The target is a SWIM-type domain-containing protein from a Candidatus Bathyarchaeota archaeon, possibly just one domain of it. Its site is mostly helical, with hydrophobic side chains flanked by charged ones.

Target sequence: MGLERMVEKAERLVRQGRVIYLGGGRYNVIGDHGTYLVNMLPDGKLTCTCQGFQTRRVCSHVAAVIILREIRGFK

The binder is a nanobody that starts as: QLQLVESGGGLVQAGGSMRLSCAASRNIRNYLVGWHRQAPGKQRELVAKIFPSMTDYADSVKGRFTISRDNTKNTVYLQMNSLKVEDTAVYYCAAREGGGRPYYWGQGTQVTVSS

Predicted complex (target, then binder):
């Protein structure tokens, strides 16, 4: 999946309320085919439990957390 | 309104390197930013995109070009190595905020690769 499409999907997930902050830098992302954990490491890097992230180190779930954090003013 | 200004273009020999800069008039930390290029008589094509730290590249430039950002300077870079005559084009910076907002475009910078 190209980055443009990944970001578009991430925007939809955020709009649909599928990105849920759990505290402690952790987020549940309810995707179309499963729920995934996105974790913010102390250095600010994001990780995801989904297969796409394990392979490519990028995914729509990480992108969705980035978008949610910007909307809510996390920094 | 967001303004984007490209710089760093010019004449370079094949096999050489060049770094383009896209300076933004304000913070673009969480924008989707891309480099596009248009060769004479051709359609504009995507070269590279970056969304915070996530990147993607056109197949024709993978391994040769690197997109990066410096958020303290509101600037996105395109490092171009192993340049080919086929890389000759006007290079444009484009950026959009999330949520399906329209893209903002720079005026472009010419890159000419001579053999």
């Amino acid at each position: 999946m190209g980055l443009e499409r990944m970001v578009e999907k991430a925007e939809r997930l955020v709009r649909q309320g599928r990105v849920i902050y759990l505290g402690g830098g952790r987020y549940n992302v309810i995707g179309d085919h499963g729920t995934y954990l996105v974790n913010m490491l102390p250095d600010g890097k994001l990780t995801c439990t989904c297969q796409g992230f394990q392979t490519r180190r990028v995914c729509s779930h990480v992108a969705a957390v980035i978008i949610l954090r910007e909307i809510r003013g996390f920094k | 309104q967001l303004q984007l200004v490209e710089s760093g273009g010019g004449l370079v020999q094949a096999g050489g390197s060049m770094r383009l800069s896209c300076a933004a008039s304000r913070n673009i930390r969480n924008y989707l930013v891309g480099w596009h290029r248009q060769a004479p008589g051709k359609q504009r094509e995507l070269v590279a995109k970056i969304f915070p730290s996530m990147t993607d590249y056109a197949d024709s430039v993978k391994g040769r070009f690197t997109i990066s950002r410096d958020n303290t300077k509101n600037t996105v870079y395109l490092q171009m190595n192993s340049l080919k005559v086929e890389d000759t084009a006007v290079y444009y910076c484009a950026a959009r905020e999330g949520g399906g907002r329209p893209y903002y475009w720079g005026q472009g910078t010419q890159v000419t690769v001579s053999s």

Every structure and binding outcome here is computed, not measured.

At the start, binder Leu32, Phe51, Pro52 and Met54 cover the hydrophobic surface. Around them, binder Arg29 forms a salt bridge with target Glu70, Lys49 with target Glu4, and Arg96 with target Glu4 and Glu11. Each mutant carries replacements in the binder and is compared with its parent, the best design so far.

What does Phe51→Asn in CDR2 do? Predicted affinity falls sharply. The parent's ring lies among target Leu3, Val7, Ala63, Ile66 and Ile67, whereas the mutant cannot be placed reliably. A small polar amide is probably a poor substitute in such greasy surroundings, and Phe51 stays.

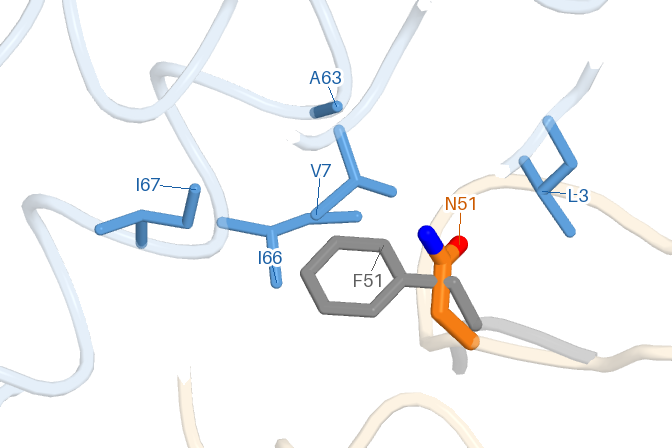
Phe51→Asn, overlaid on the parent's pose near target Leu3, Val7, Ala63, Ile66 and Ile67, with the old side chain gray, the new one orange and target residues blue. The close-ups each come from a single predicted structure, whose polar contacts are dashed; a bond that most other predictions lack is treated as absent in the text.

How do Met54→Phe and Thr55→Ile in CDR2 fare with Tyr103→Val in CDR3? They bring a steep fall in predicted affinity and are dropped. In the parent, Met54 touches target Leu3, Val58 and Ala63, Thr55 grazes target Leu3, and Tyr103 hydrogen-bonds to target Glu4. Valine cannot make that bond, but the mutant has no dependable pose, and no single replacement can be blamed.

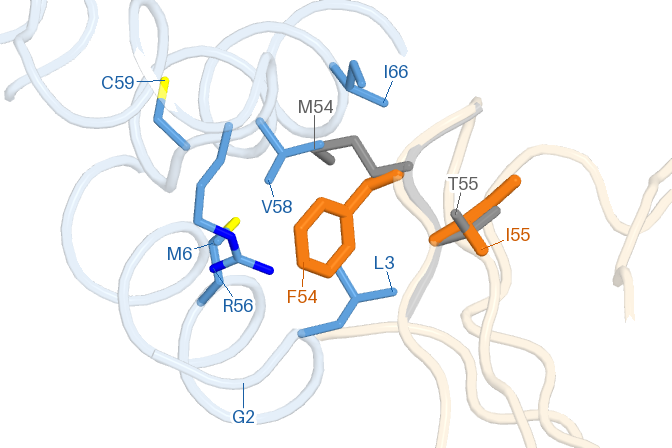
Met54→Phe and Thr55→Ile, overlaid on the parent's pose near target Leu3, Met6, Val58 and Ile66.

What about Asn30→Tyr in CDR1, together with Thr55→Tyr and Tyr103→His? Predicted affinity falls, so the parent stands. The hydrogen bonds from Asn30 to target Glu70 and from Tyr103 to target Glu4 are both at risk, though the mutant's placement is too uncertain to show what replaces them.

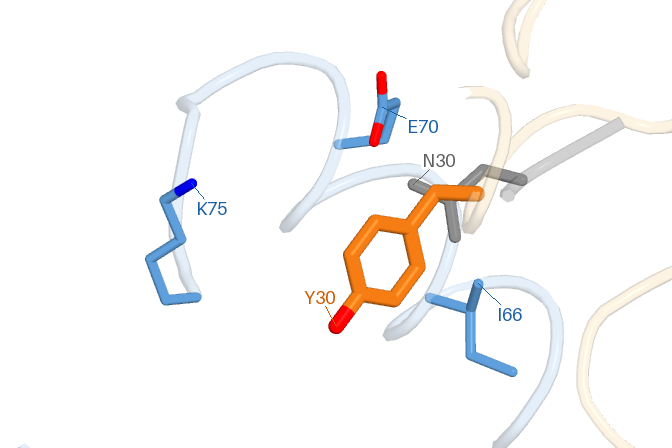
Asn30→Tyr, with target Ile66, Glu70 and Lys75.

What follows from Gly98→Pro in CDR3? Predicted affinity rises, and this mutant becomes the parent. Glycine only brushes target Glu11, while proline rests against target Ile67, and binder Leu32 gains contact with target Val7. The ring adds nonpolar surface and may also stiffen the loop in a useful shape.

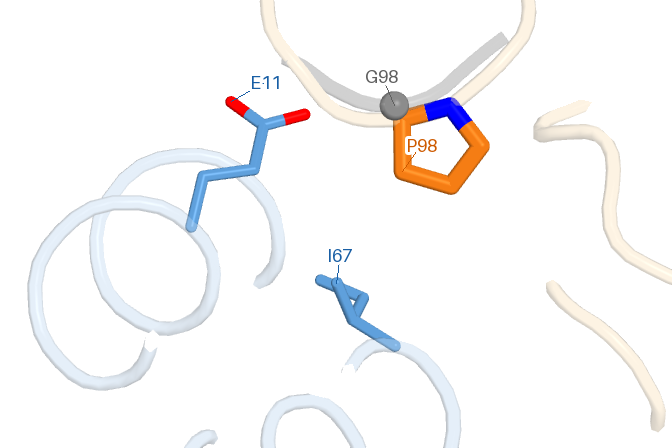
Gly98→Pro, with target Glu11 and Ile67.

And Gly99→Leu, next door? It raises predicted affinity and is carried forward. The backbone hydrogen bond to target Glu11 persists, and the new side chain meets target Glu11, Arg15, Ile67 and Ile71. Covering the isoleucines plausibly outweighs the loss of binder Asn30's hydrogen bond to target Glu70.

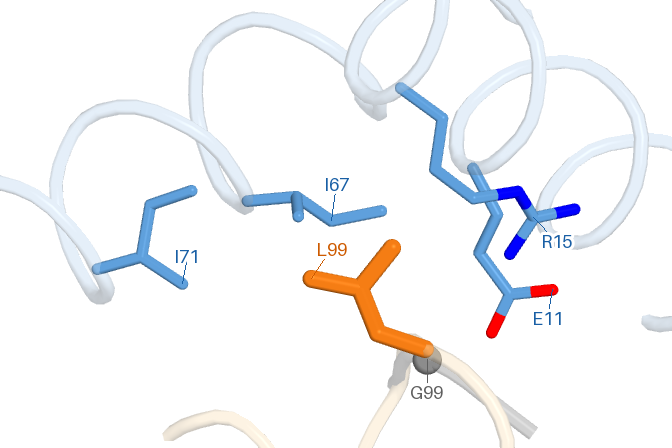
Gly99→Leu, with target Glu11, Arg15, Ile67 and Ile71.

What happens with Leu32→Gly in CDR1 plus Thr55→Val? Predicted affinity falls a long way, and neither is kept. Leucine's contacts with target Leu3, Glu4 and Val7 disappear, neither new residue holds a steady contact, and the binder sits differently. Losing leucine is the likelier cause, although this pair does not isolate it.

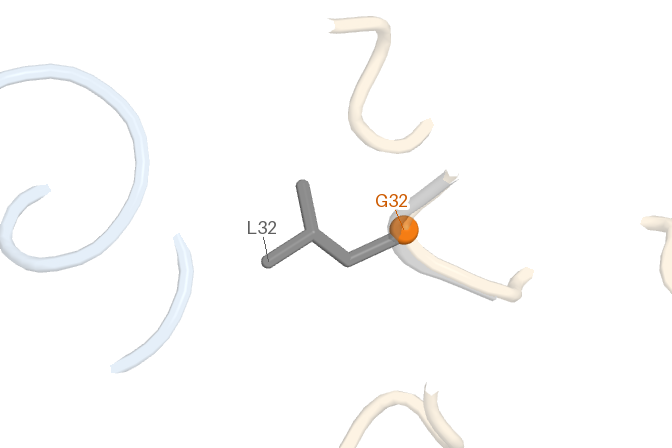
Leu32→Gly, with the parent overlaid on the mutant's pose and no target residue near enough to draw.

How does CDR2 respond to Pro52→Tyr with Met54→Phe? Predicted affinity rises, and both pass into the parent. Tyr52 keeps proline's contact with target Ile66 and adds a hydrogen bond to target Glu70. Where Met54 touches target Val58 and Ala63, Phe54 reaches target Leu3, Val58, Val62 and Ile66. Either the polar bond or the wider hydrophobic cover could be responsible.

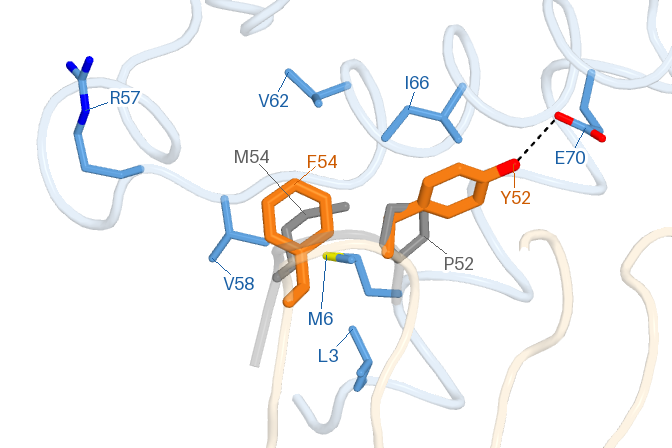
Pro52→Tyr and Met54→Phe, with target Leu3, Val58, Val62, Ile66 and Glu70.

What comes of combining Asn30→Tyr, Leu32→Met and Phe51→Val? There is a large fall in predicted affinity, so the parent is retained. The binder adopts another pose: residue 30 moves from target Glu70 to Glu4 and Val7, residue 32 crosses to target Ile66 and Glu70, and residue 51 leaves the hydrophobic centre for target Glu70 and Ile71. This suggests that the original fit cannot accommodate the combination.

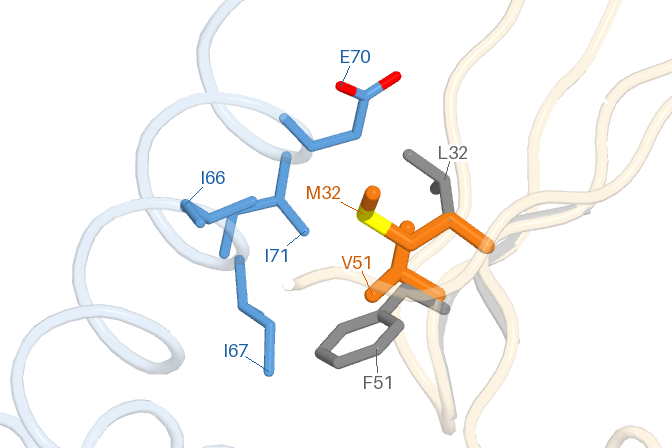
Phe51→Val and Leu32→Met near target Ile66, Ile67, Glu70 and Ile71, with the parent overlaid on the mutant's pose.

What does Leu32→Val do alone? Predicted affinity falls, and leucine stays. Valine is also hydrophobic, but seems too short to keep hold of target Leu3, Glu4 and Val7. The pose shifts, and binder Tyr103 loses its hydrogen bond and packing with target Glu4.

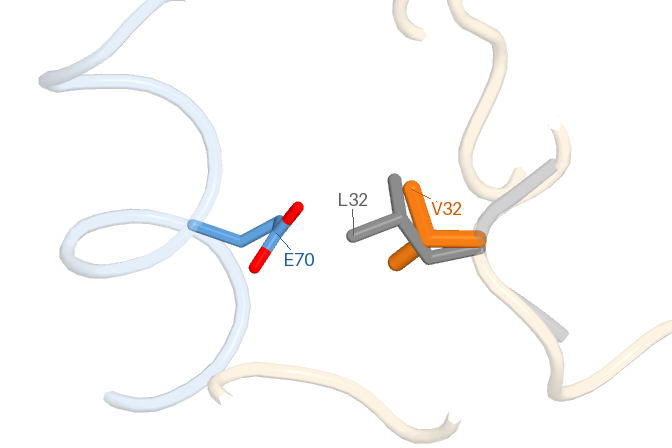
Leu32→Val and target Glu70, with the parent overlaid on the mutant's pose.

How do Ser53→Tyr and Asp56→Glu in CDR2 fare with Gly100→Ser in CDR3? Together they raise predicted affinity, giving a new parent. Unlike serine, Tyr53 reaches the target, lying against its Lys45 and hydrogen-bonding to its Leu46 backbone. Glu56 preserves the bond to the backbone of target Leu3 and adds contact with target Gly2, while Ser100 stays peripheral. Elsewhere, binder Pro98 gains target Val7, and binder Leu32, Lys49 and Phe51 shed some packing. The extended rim may help, but the credit cannot be divided.

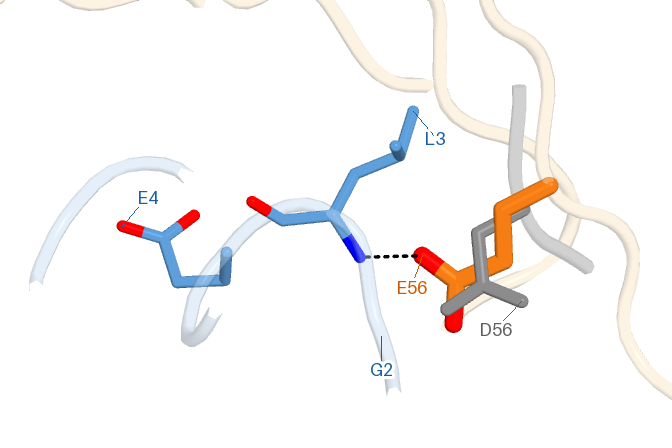
Asp56→Glu, with target Gly2, Leu3 and Glu4.

What is the effect of Tyr52→Gly, Tyr53→Ser and Phe54→Met? Predicted affinity is about level, and the parent remains. The tyrosines' hydrogen bonds to target Glu70 and Leu46 vanish, while Met54 still covers target Val58 and Val62. The contacts do not explain why the losses cost so little.

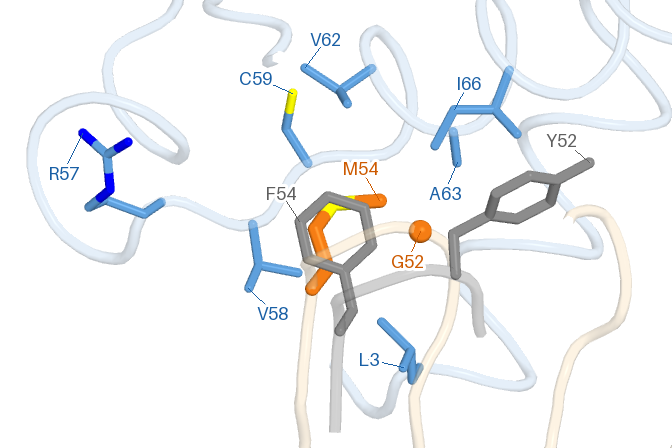
Tyr52→Gly and Phe54→Met, with target Leu3, Val58, Val62, Ala63 and Ile66.

How about Leu99→Tyr with Ser100→Asn in CDR3? Predicted affinity falls, and the pair is set aside. Tyr99 keeps the backbone bond and most of leucine's partners, trading target Arg15 for Val14, while Asn100 loses serine's faint touch on target Glu11. Leucine may fit better than a flat ring, but the similar contacts leave the cause open.

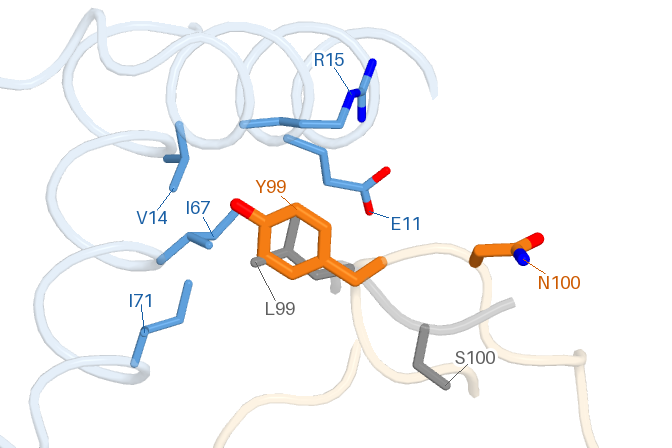
Leu99→Tyr and Ser100→Asn, with target Glu11, Val14, Arg15, Ile67 and Ile71.

What does Leu32→Arg bring? Predicted affinity falls steeply, so the parent is unchanged. Arg32 keeps leucine's contacts and forms salt bridges with target Glu4 and Glu11, but binder Arg96 loses its bridges to those same glutamates. The new arginine apparently displaces an existing partner while putting a charge beside hydrophobic target Leu3 and Val7.

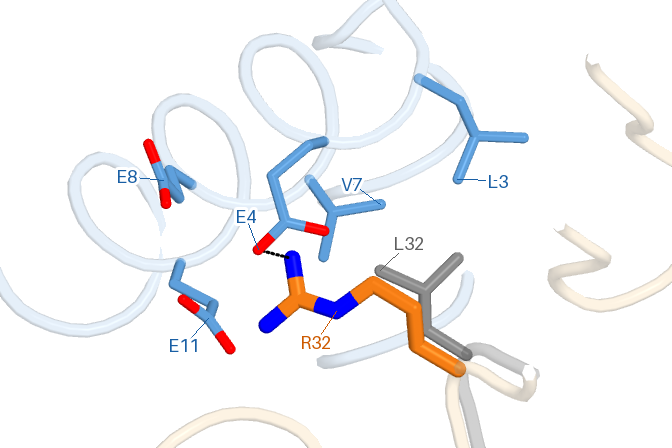
Leu32→Arg, with target Leu3, Glu4, Val7, Glu8 and Glu11.

Where do Tyr52→Pro, Tyr53→Gly and Phe54→Met lead? Predicted affinity hardly moves, and the parent is kept. Pro52 still meets target Ile66, and Met54 covers phenylalanine's partners plus target Ala63, though the tyrosines' hydrogen bonds are gone. In this background, the aromatic residues at 52 to 54 appear dispensable as a group.

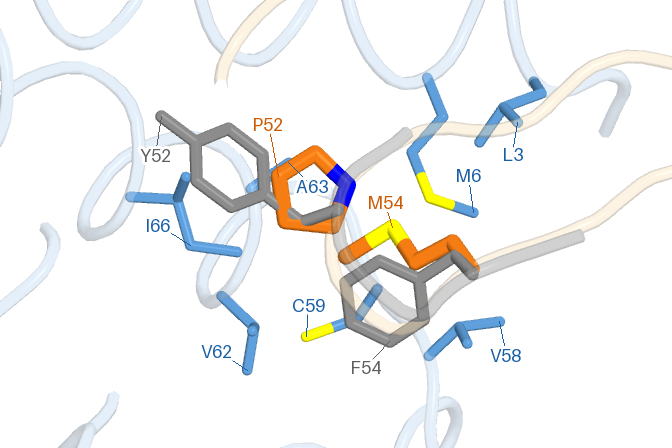
Tyr52→Pro and Phe54→Met, with target Leu3, Val58, Val62, Ala63 and Ile66.

How does Phe51→Leu compare? Its predicted affinity falls far below the parent's, and it is discarded. Phenylalanine spans target Val7, Ala63, Ile66 and Ile67, whereas leucine merely skims target Leu3 and Val7. Binder Arg29 also comes near the like charge of target Lys75. Hydrophobicity alone seems insufficient here without the ring's size and shape.

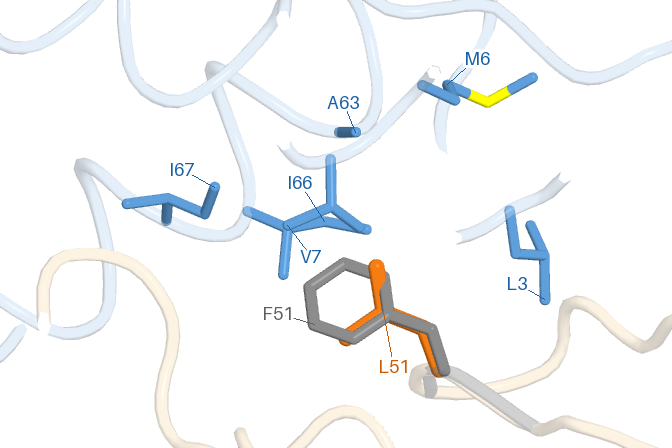
Phe51→Leu, with target Leu3, Val7, Ala63, Ile66 and Ile67.

What results from Leu32→Asp? Predicted affinity falls heavily, and leucine is retained. Aspartate gives up the packing against target Glu4 and scarcely reaches target Val7, while binder Lys49 and Arg96 lose their salt bridges to that glutamate. A negative charge probably repels it and disturbs the surrounding ion pairs.

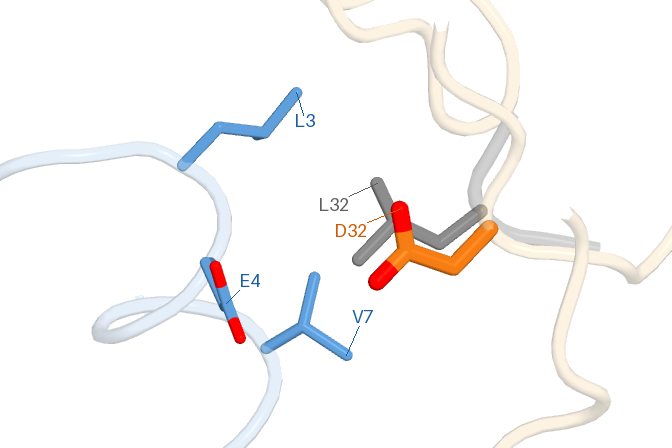
Leu32→Asp, with target Leu3, Glu4 and Val7.

The best design overall carries Pro52→Tyr, Ser53→Tyr, Met54→Phe, Asp56→Glu, Gly98→Pro, Gly99→Leu and Gly100→Ser. Its predicted affinity is far above that of the starting design, and its interface is modelled with confidence.

Final sequence: QLQLVESGGGLVQAGGSMRLSCAASRNIRNYLVGWHRQAPGKQRELVAKIFYYFTEYADSVKGRFTISRDNTKNTVYLQMNSLKVEDTAVYYCAAREPLSRPYYWGQGTQVTVSS

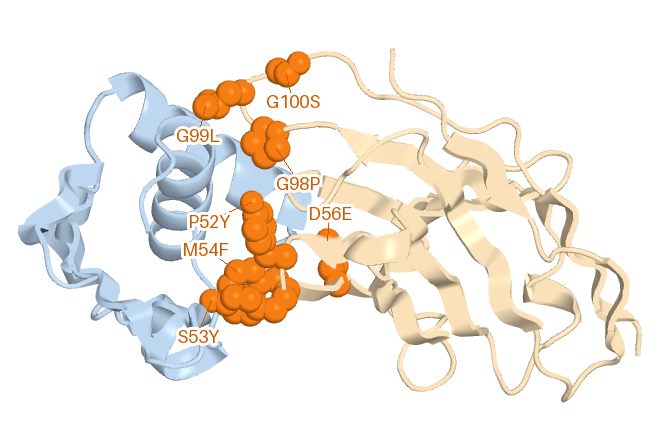
The whole final complex, with the target pale blue, the binder pale orange and side chains that differ from the start as orange spheres.

For this target, the predictions favor a hydrophobic centre built on binder Phe51 and Leu32: an aromatic ring against target Val7, Ala63, Ile66 and Ile67, and beside it an uncharged side chain with leucine's reach. In CDR3 they favor proline at 98 and leucine at 99 over glycine, extending the cover toward target Ile67 and Ile71.

Around that centre, the favored designs pair binder Arg29, Lys49 and Arg96 with the target's glutamates and keep hydrogen bonds from binder positions 56 and 103, although none of these is tested alone. Positions 52 and 53 look tolerant, and 54 accepts phenylalanine or methionine. The predictions argue against shrinking residue 51, shortening or charging residue 32, and disrupting the existing salt bridges to target Glu4 and Glu11.